The target is the REDY-like protein HapK, from Actinomycetes.

Target sequence: MLRAVFVRTLKAGVTYEQFMEAWVPEDVDDYPAKVSVSRNAADDRQVITILELDMSVAEFEDKRTALTRPDALERLAEIVDTTELAGLYEDVFGNKDL

Starting minibinder sequence: SNEEGLAEIAAIIKAMLPDISDSEIAEMLFPFILSDYTEDLAADLREYTAENPNLSIAELSRAMYELADRILERKRAQ

A model of the two together, with the target as the first chain:
């Protein structure tokens, strides 16, 4: 299980709903990840996006276009001030398995 | 090395889009952070951008995906 994690600070005045409109894939049924989006409880301009990817690294290479679309990058550039983290992580432990 | 390839791609992106932020570059590079062909991609992207000097973020990102697909096809044919 891989996790793609993005921590982004939105531009001043940008709402969570505007972020979702820019980010959400148009073909959500074919999107190859389980997605969660959360706002920082102390900073309503910061959002974290976590993609749960039930795939290998090799499969990630094959699906990269479905995960991040070029037109979404342009829309995000208009509303995101800073990307503090864009990382890919491999799961090593989950408490739900206890 | 993969790190050297990614750095070269970032430099090409910055040269093509001088007003782009480091954050935007990081977003564009994310699909390739585990790729083992980033030096080949950097070489191909340098040639592509020399022939195509006026690309948006979306167009440049799309070109990177297409070039990466061609690299992978060449590797599979070997």
């Amino acid at each position: 299980m891989l996790r793609a994690v993005f921590v982004r600070t939105l531009k001043a005045g940008v709402t969570y709903e505007q972020f979702m409109e820019a980010w959400v894939p148009e073909d959500v049924d074919d999107y190859p990840a389980k997605v969660s989006v959360s706002r920082n409880a102390a900073d309503d301009r910061q959002v974290i996006t976590i993609l749960e990817l039930d795939m290998s690294v090799a499969e990630f290479e094959d699906k990269r276009t479905a995960l991040t679309r070029p037109d979404a990058l342009e829309r995000l550039a208009e509303i995101v001030d800073t990307t503090e983290l864009a990382g890919l992580y491999e799961d090593v432990f989950g408490n739900k398995d206890l | 090395s993969n790190e050297e390839g990614l750095a070269e791609i970032a430099a090409i992106i910055k040269a093509m889009l001088p007003d782009i932020s480091d954050s935007e570059i990081a977003e564009m590079l994310f699909p390739f952070i585990l790729s083992d062909y980033t030096e080949d991609l950097a070489a191909d992207l340098r040639e592509y951008t020399a022939e195509n000097p006026n690309l948006s973020i979306a167009e440049l990102s799309r070109a990177m995906y297409e070039l990466a697909d061609r690299i992978l096809e060449r590797k599979r044919a070997q």

Every structure and outcome described here is a computed prediction, and none has been measured in an experiment.

## Trial 1: Position 72

Q: What happens with tyrosine in place of Leu72, on the binder's fourth helix?

A: Predicted binding is about the same. The leucine only grazes the target's Arg64, while the larger tyrosine rests against its Glu61, to no apparent benefit. The template, meaning the best design so far and the base for the next edit, is still the starting sequence.

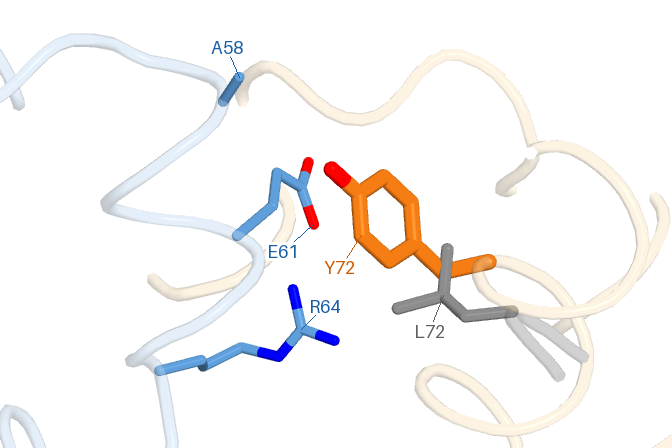
Tyrosine (orange) in place of Leu72 (gray), with the target's Glu61 and Arg64 in blue. Throughout, dashed lines are the polar contacts of just the one model drawn; the text follows the consensus of the predictions, so the two can differ.

## Trial 2: Position 65

Q: How does phenylalanine fare in place of Tyr65, on the same helix?

A: The edit is predicted to be harmless, and the template stays. Removing the hydroxyl group ends a hydrogen bond to the backbone of the target's Thr68, and this position's contacts with target Arg64 go too. The ring still lies against the target's Thr65, Thr68 and Pro70, which seems to be enough.

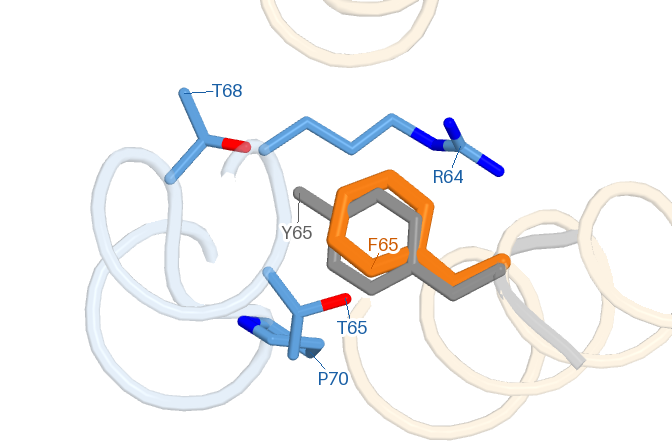
Phenylalanine in place of Tyr65, with the target's Arg64, Thr65, Thr68 and Pro70.

## Trial 3: Position 26

Q: What about lysine in place of Ala26, on the binder's second helix?

A: This design is predicted to bind better and becomes the template. Alanine has no consistent contact with the target. Lysine is long enough to reach a target strand, where it hydrogen-bonds to the backbone of Thr83 and leans on Ala86. Contacts also shift elsewhere, including a new hydrogen bond from binder Tyr37 to target Arg64, so the gain need not come from the lysine's own contacts.

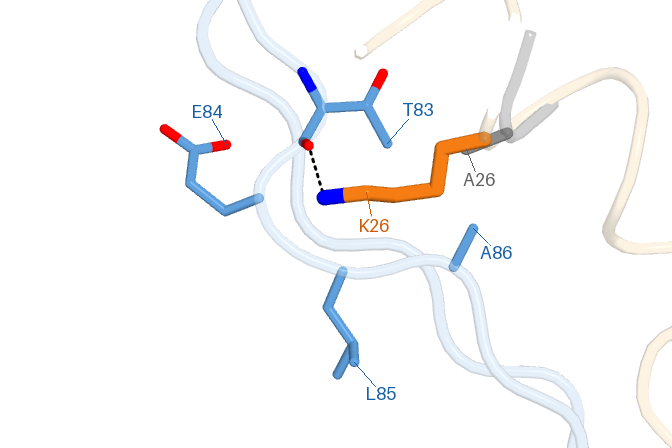
Lysine in place of Ala26, with target residues Thr83 through Ala86.

## Trial 4: Position 24

Q: What does methionine do in place of Glu24, also on the second helix?

A: It is expected to help, and Met24 joins Lys26 in the template. Glutamate only brushes the target's Ala77, whereas methionine settles against Leu76, Ala77 and Val80. These target residues are all nonpolar, so a flexible, oily side chain probably suits them better than a charged one that prefers water. Farther off, binder Arg62 gains a salt bridge with target Asp71.

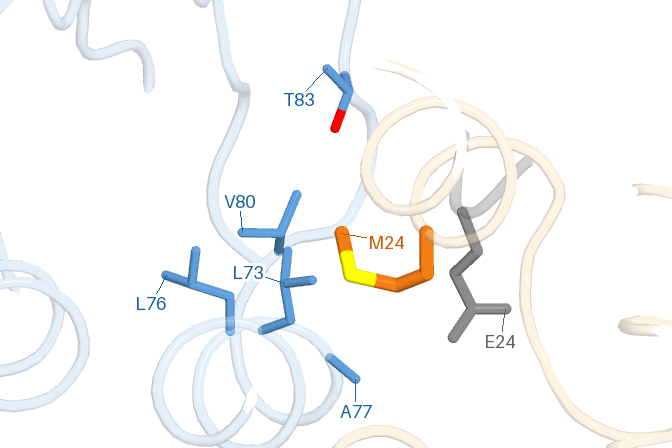
Methionine in place of Glu24, with the target's Leu73, Leu76, Ala77 and Val80.

## Trial 5: Position 23

Q: One residue earlier, what is the effect of lysine in place of Ser23?

A: Predicted binding is much weaker, so the edit is dropped. Both side chains touch the target's Thr82 and Thr83, but lysine lacks serine's hydrogen bond to the Thr83 backbone. Its binder neighbours suffer as well: Lys26 loses its own bond to that backbone, and Met24 parts from target Val80. A long, charged side chain may be hard to fit this close to the strand.

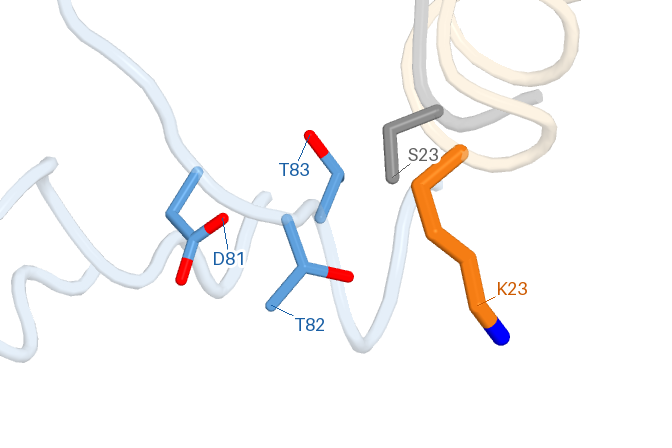
Lysine in place of Ser23, with the target's Asp81, Thr82 and Thr83.

## Trial 6: Position 23

Q: And alanine in place of Ser23?

A: This is expected to make little difference, and the template keeps serine. Alanine also gives up the hydrogen bond while staying against the target's Thr82 and Thr83, but here binder Lys26 keeps its hold on the strand. Serine's bond therefore looks dispensable, which points to size or charge as the trouble with lysine at position 23.

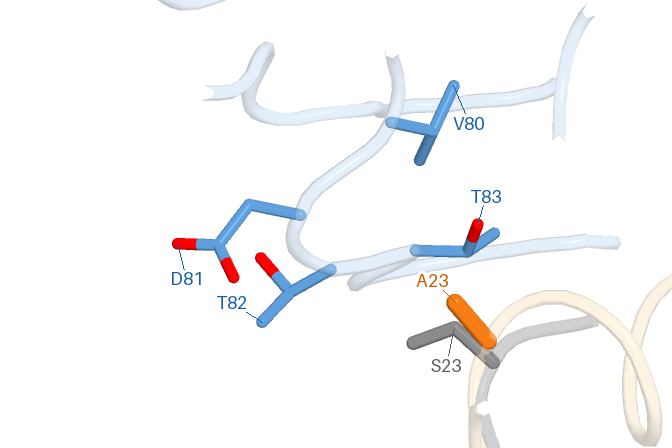
Alanine in place of Ser23, with target residues Val80 through Thr83.

## Trial 7: Position 68

Q: Back on the fourth helix, what comes of glutamate in place of Ala68?

A: Predicted binding holds steady, and the template is unchanged. Glutamate makes fuller contact with the target's Arg64 than alanine does, but forms no salt bridge despite the opposite charges. Meanwhile, binder Ser35 loses its hydrogen bonding to target Glu61, so gains and losses may cancel.

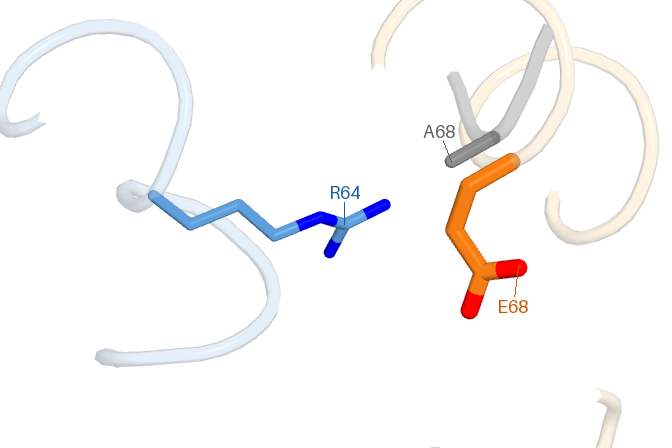
Glutamate in place of Ala68, with the target's Arg64.

## Trial 8: Position 62

Q: How does the design respond to tyrosine in place of Arg62, on the same helix?

A: It is predicted to bind about as well, so arginine stays. Both residues sit against the target's Pro70. Tyrosine trades the salt bridge with target Asp71 for a hydrogen bond and close contact with that same aspartate, apparently an even exchange.

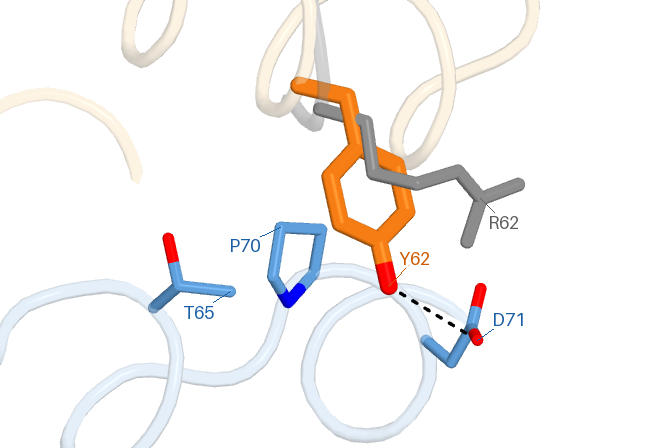
Tyrosine in place of Arg62, with the target's Pro70 and Asp71.

## Trial 9: Position 27

Q: What happens with phenylalanine in place of Glu27, on the second helix?

A: The edit is predicted to be very harmful and is not kept. Glutamate forms a salt bridge with the target's Arg8 and a hydrogen bond with its Thr83, and a phenylalanine side chain can do neither. Losing these polar links is a likely cause, but this variant cannot be placed reliably on the target, so its contacts are unknown.

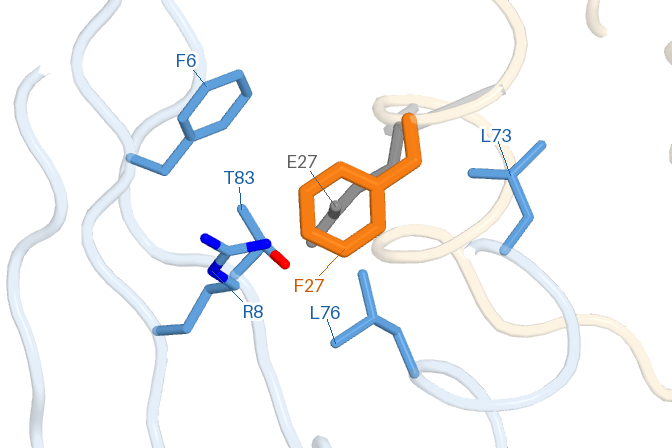
Phenylalanine in place of Glu27, with the target's Phe6, Arg8 and Thr83.

## Trial 10: Position 58

Q: What about leucine in place of Ala58, near the start of the binder's fourth helix?

A: This variant is predicted to bind worse, and the template keeps alanine. The small residue sits against the target's Pro70 and Glu74, with its backbone hydrogen-bonded to that glutamate. Leucine adds contact with target Asp71, but the backbone bond disappears, as does the salt bridge between Asp71 and binder Arg62. The extra bulk seems to displace useful polar contacts.

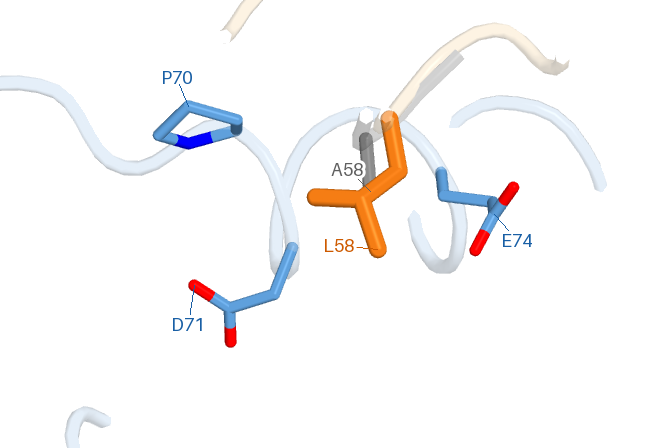
Leucine in place of Ala58, with the target's Pro70, Asp71 and Glu74.

## Trial 11: Position 65

Q: Midway along that helix, what does leucine do in place of Tyr65?

A: Predicted binding is much stronger, and Leu65 enters the template. Before the edit, tyrosine lies against the target's Thr68 and Pro70, whereas leucine meets its Thr65 and Thr68. Other binder residues resettle: Met24 reaches target Leu73, Ile33 reaches target Leu88, and Leu34 moves from target Val57 to Phe60.

Phenylalanine made no predicted difference here, albeit on an earlier template, so the hydroxyl alone is unlikely to be the issue. A smaller, branched side chain may let the surfaces fit together better than a ring does.

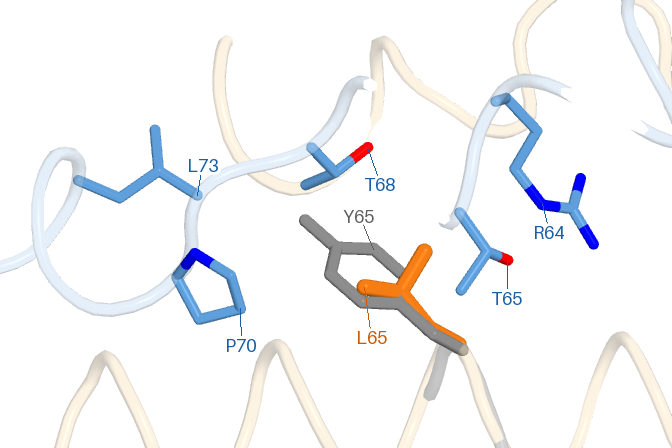
Leucine in place of Tyr65, with the target's Thr65, Thr68 and Pro70.

## Trial 12: Position 26

Q: On the second helix, how does glycine fare in place of Lys26?

A: The swap is predicted to be harmless, though the template retains lysine. Glycine gives up the hydrogen bond to the target's Thr83 backbone and the contact with its Ala86, with nothing gained elsewhere. Those contacts appear unnecessary in this template, and they do not explain why lysine outranked alanine earlier.

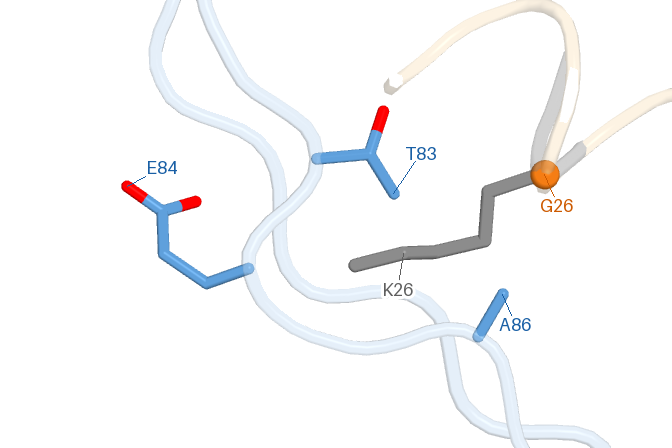
Glycine in place of Lys26, with the target's Thr83, Glu84 and Ala86.

## Trial 13: Position 30

Q: What is the effect of glutamate in place of Phe30, at the end of the second helix?

A: It is expected to hurt, and phenylalanine stays. The ring covers a largely nonpolar target patch made of Ala4, Phe6, Phe60, Ala86, Gly87 and Leu88. Of these, glutamate reaches only Phe6 and Ala86. It probably pays both for covering less surface and for bringing a charge into oily surroundings.

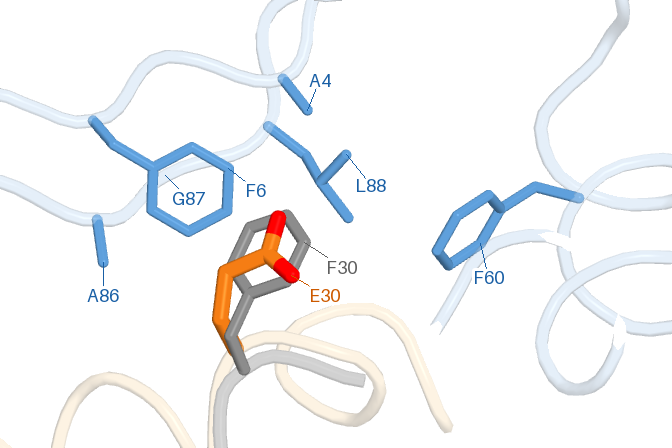
Glutamate in place of Phe30, with the target's Ala4, Phe6, Phe60, Ala86 and Leu88.

## Trial 14: Position 57

Q: What comes of tyrosine in place of Ile57, at the start of the fourth helix?

A: Predicted binding is essentially unchanged, and the template stays as it is. Tyrosine keeps isoleucine's contacts with the target's Leu73 and Glu74 and extends to its Ala77. However, binder positions 56, 57 and 58 all lose hydrogen bonds to target Glu74, which may offset the wider coverage.

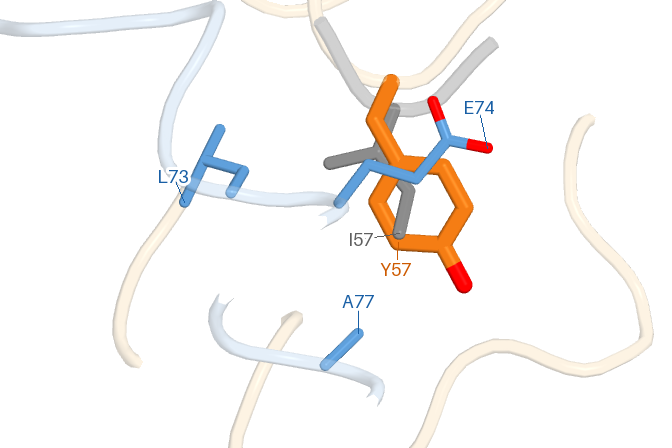
Tyrosine in place of Ile57, with the target's Leu73, Glu74 and Ala77.

## Trial 15: Position 30

Q: Returning to the second helix, what about methionine in place of Phe30?

A: The design is predicted to bind worse, so the template again keeps phenylalanine. Methionine touches the target's Phe6, Ala86 and Gly87 but misses its Ala4, Phe60 and Leu88. Since an uncharged replacement also falls short, being nonpolar seems insufficient here. The patch probably favors the breadth of an aromatic ring.

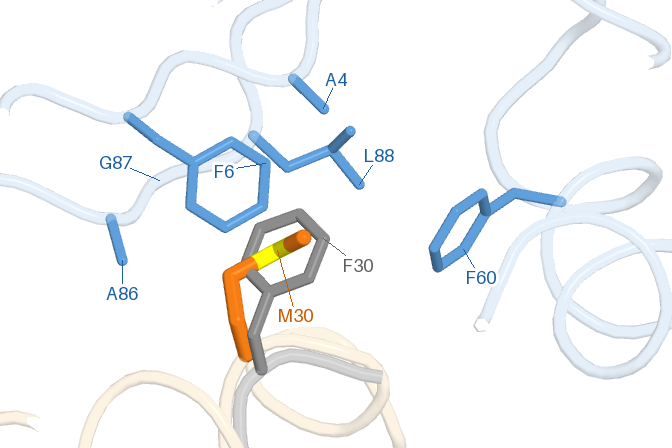
Methionine in place of Phe30, with the target's Ala4, Phe6, Phe60, Ala86 and Leu88.

## Trial 16: Position 35

Q: What does arginine do in place of Ser35, in the loop after the second helix?

A: Predicted binding is far weaker, and the edit is set aside. Serine hydrogen-bonds to the target's Glu61. Arginine makes a salt bridge with that glutamate, but also brings its positive charge close to target Arg64. Binder Tyr37 loses its bond to Glu61, and binder Ile33 and Leu34 come away from target Leu88 and Phe60, respectively. Repulsion and a disturbed loop plausibly outweigh the new bridge.

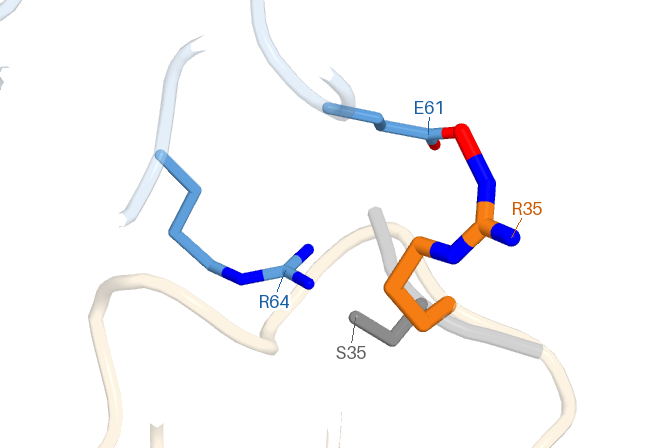
Arginine in place of Ser35, with the target's Glu61 and Arg64.

## Trial 17: Position 68

Q: How does glycine fare in place of Ala68, on the fourth helix?

A: It is expected neither to help nor to hurt, and alanine stays. Both residues only skim the target's Arg64. Together with the neutral result for glutamate, this suggests that the position contributes little to the interface.

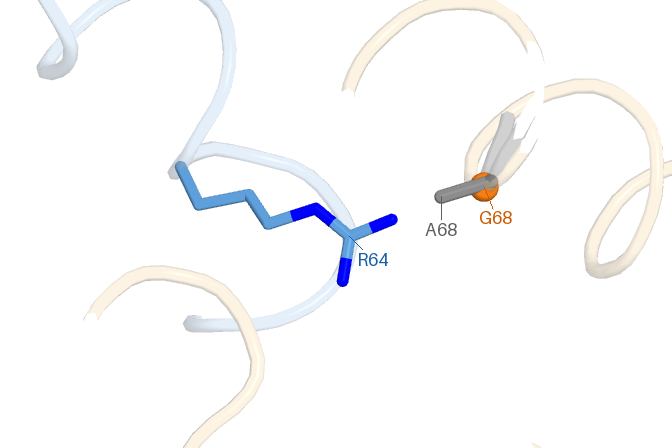
Glycine in place of Ala68, with the target's Arg64.

## The best design and its lessons

The best design overall is the template from trial 11, with methionine in place of Glu24, lysine in place of Ala26 and leucine in place of Tyr65. It is predicted to bind far better than the starting design, and its interface is modelled with confidence.

Final sequence: SNEEGLAEIAAIIKAMLPDISDSMIKEMLFPFILSDYTEDLAADLREYTAENPNLSIAELSRAMLELADRILERKRAQ

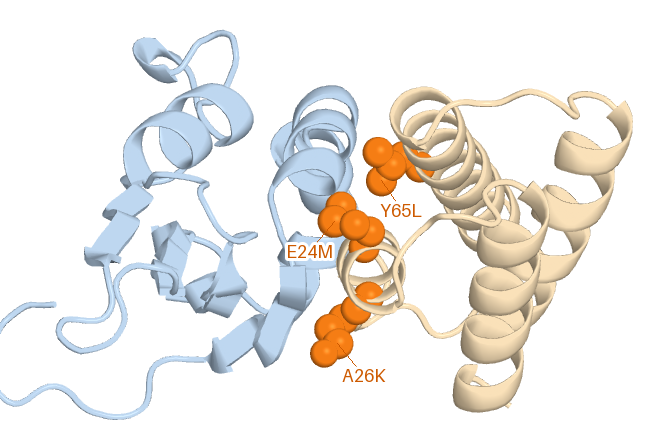
The final complex, with the target in pale blue, the binder in pale orange and the side chains that differ from the start as orange spheres.

What does HapK want from a binder? On the binder's second helix, the predictions favor an aromatic ring at position 30 to cover the patch around the target's Phe6, Phe60 and Leu88, and glutamate at 27 to pair with its Arg8 and Thr83. They also favor a flexible, nonpolar residue at 24, facing the target's Leu73, Leu76 and Ala77. Position 23 does best when small. Lysine suits position 26, although glycine serves about as well in the final template.

In the binder's loop, the predictions favor a small polar residue at 35 that bonds to target Glu61 and leaves its neighbours in place. On the fourth helix, they prefer leucine to an aromatic ring at 65, against the target's Thr65 and Thr68, and a small residue at 58, beside its Pro70 and Glu74. Binder positions 57, 62, 68 and 72 tolerate the edits tried.

The predictions argue against lysine at 23, extra bulk at 58, an oily ring instead of the acid at 27, removing the ring at 30, and a long, positive side chain at 35, close to the target's Arg64.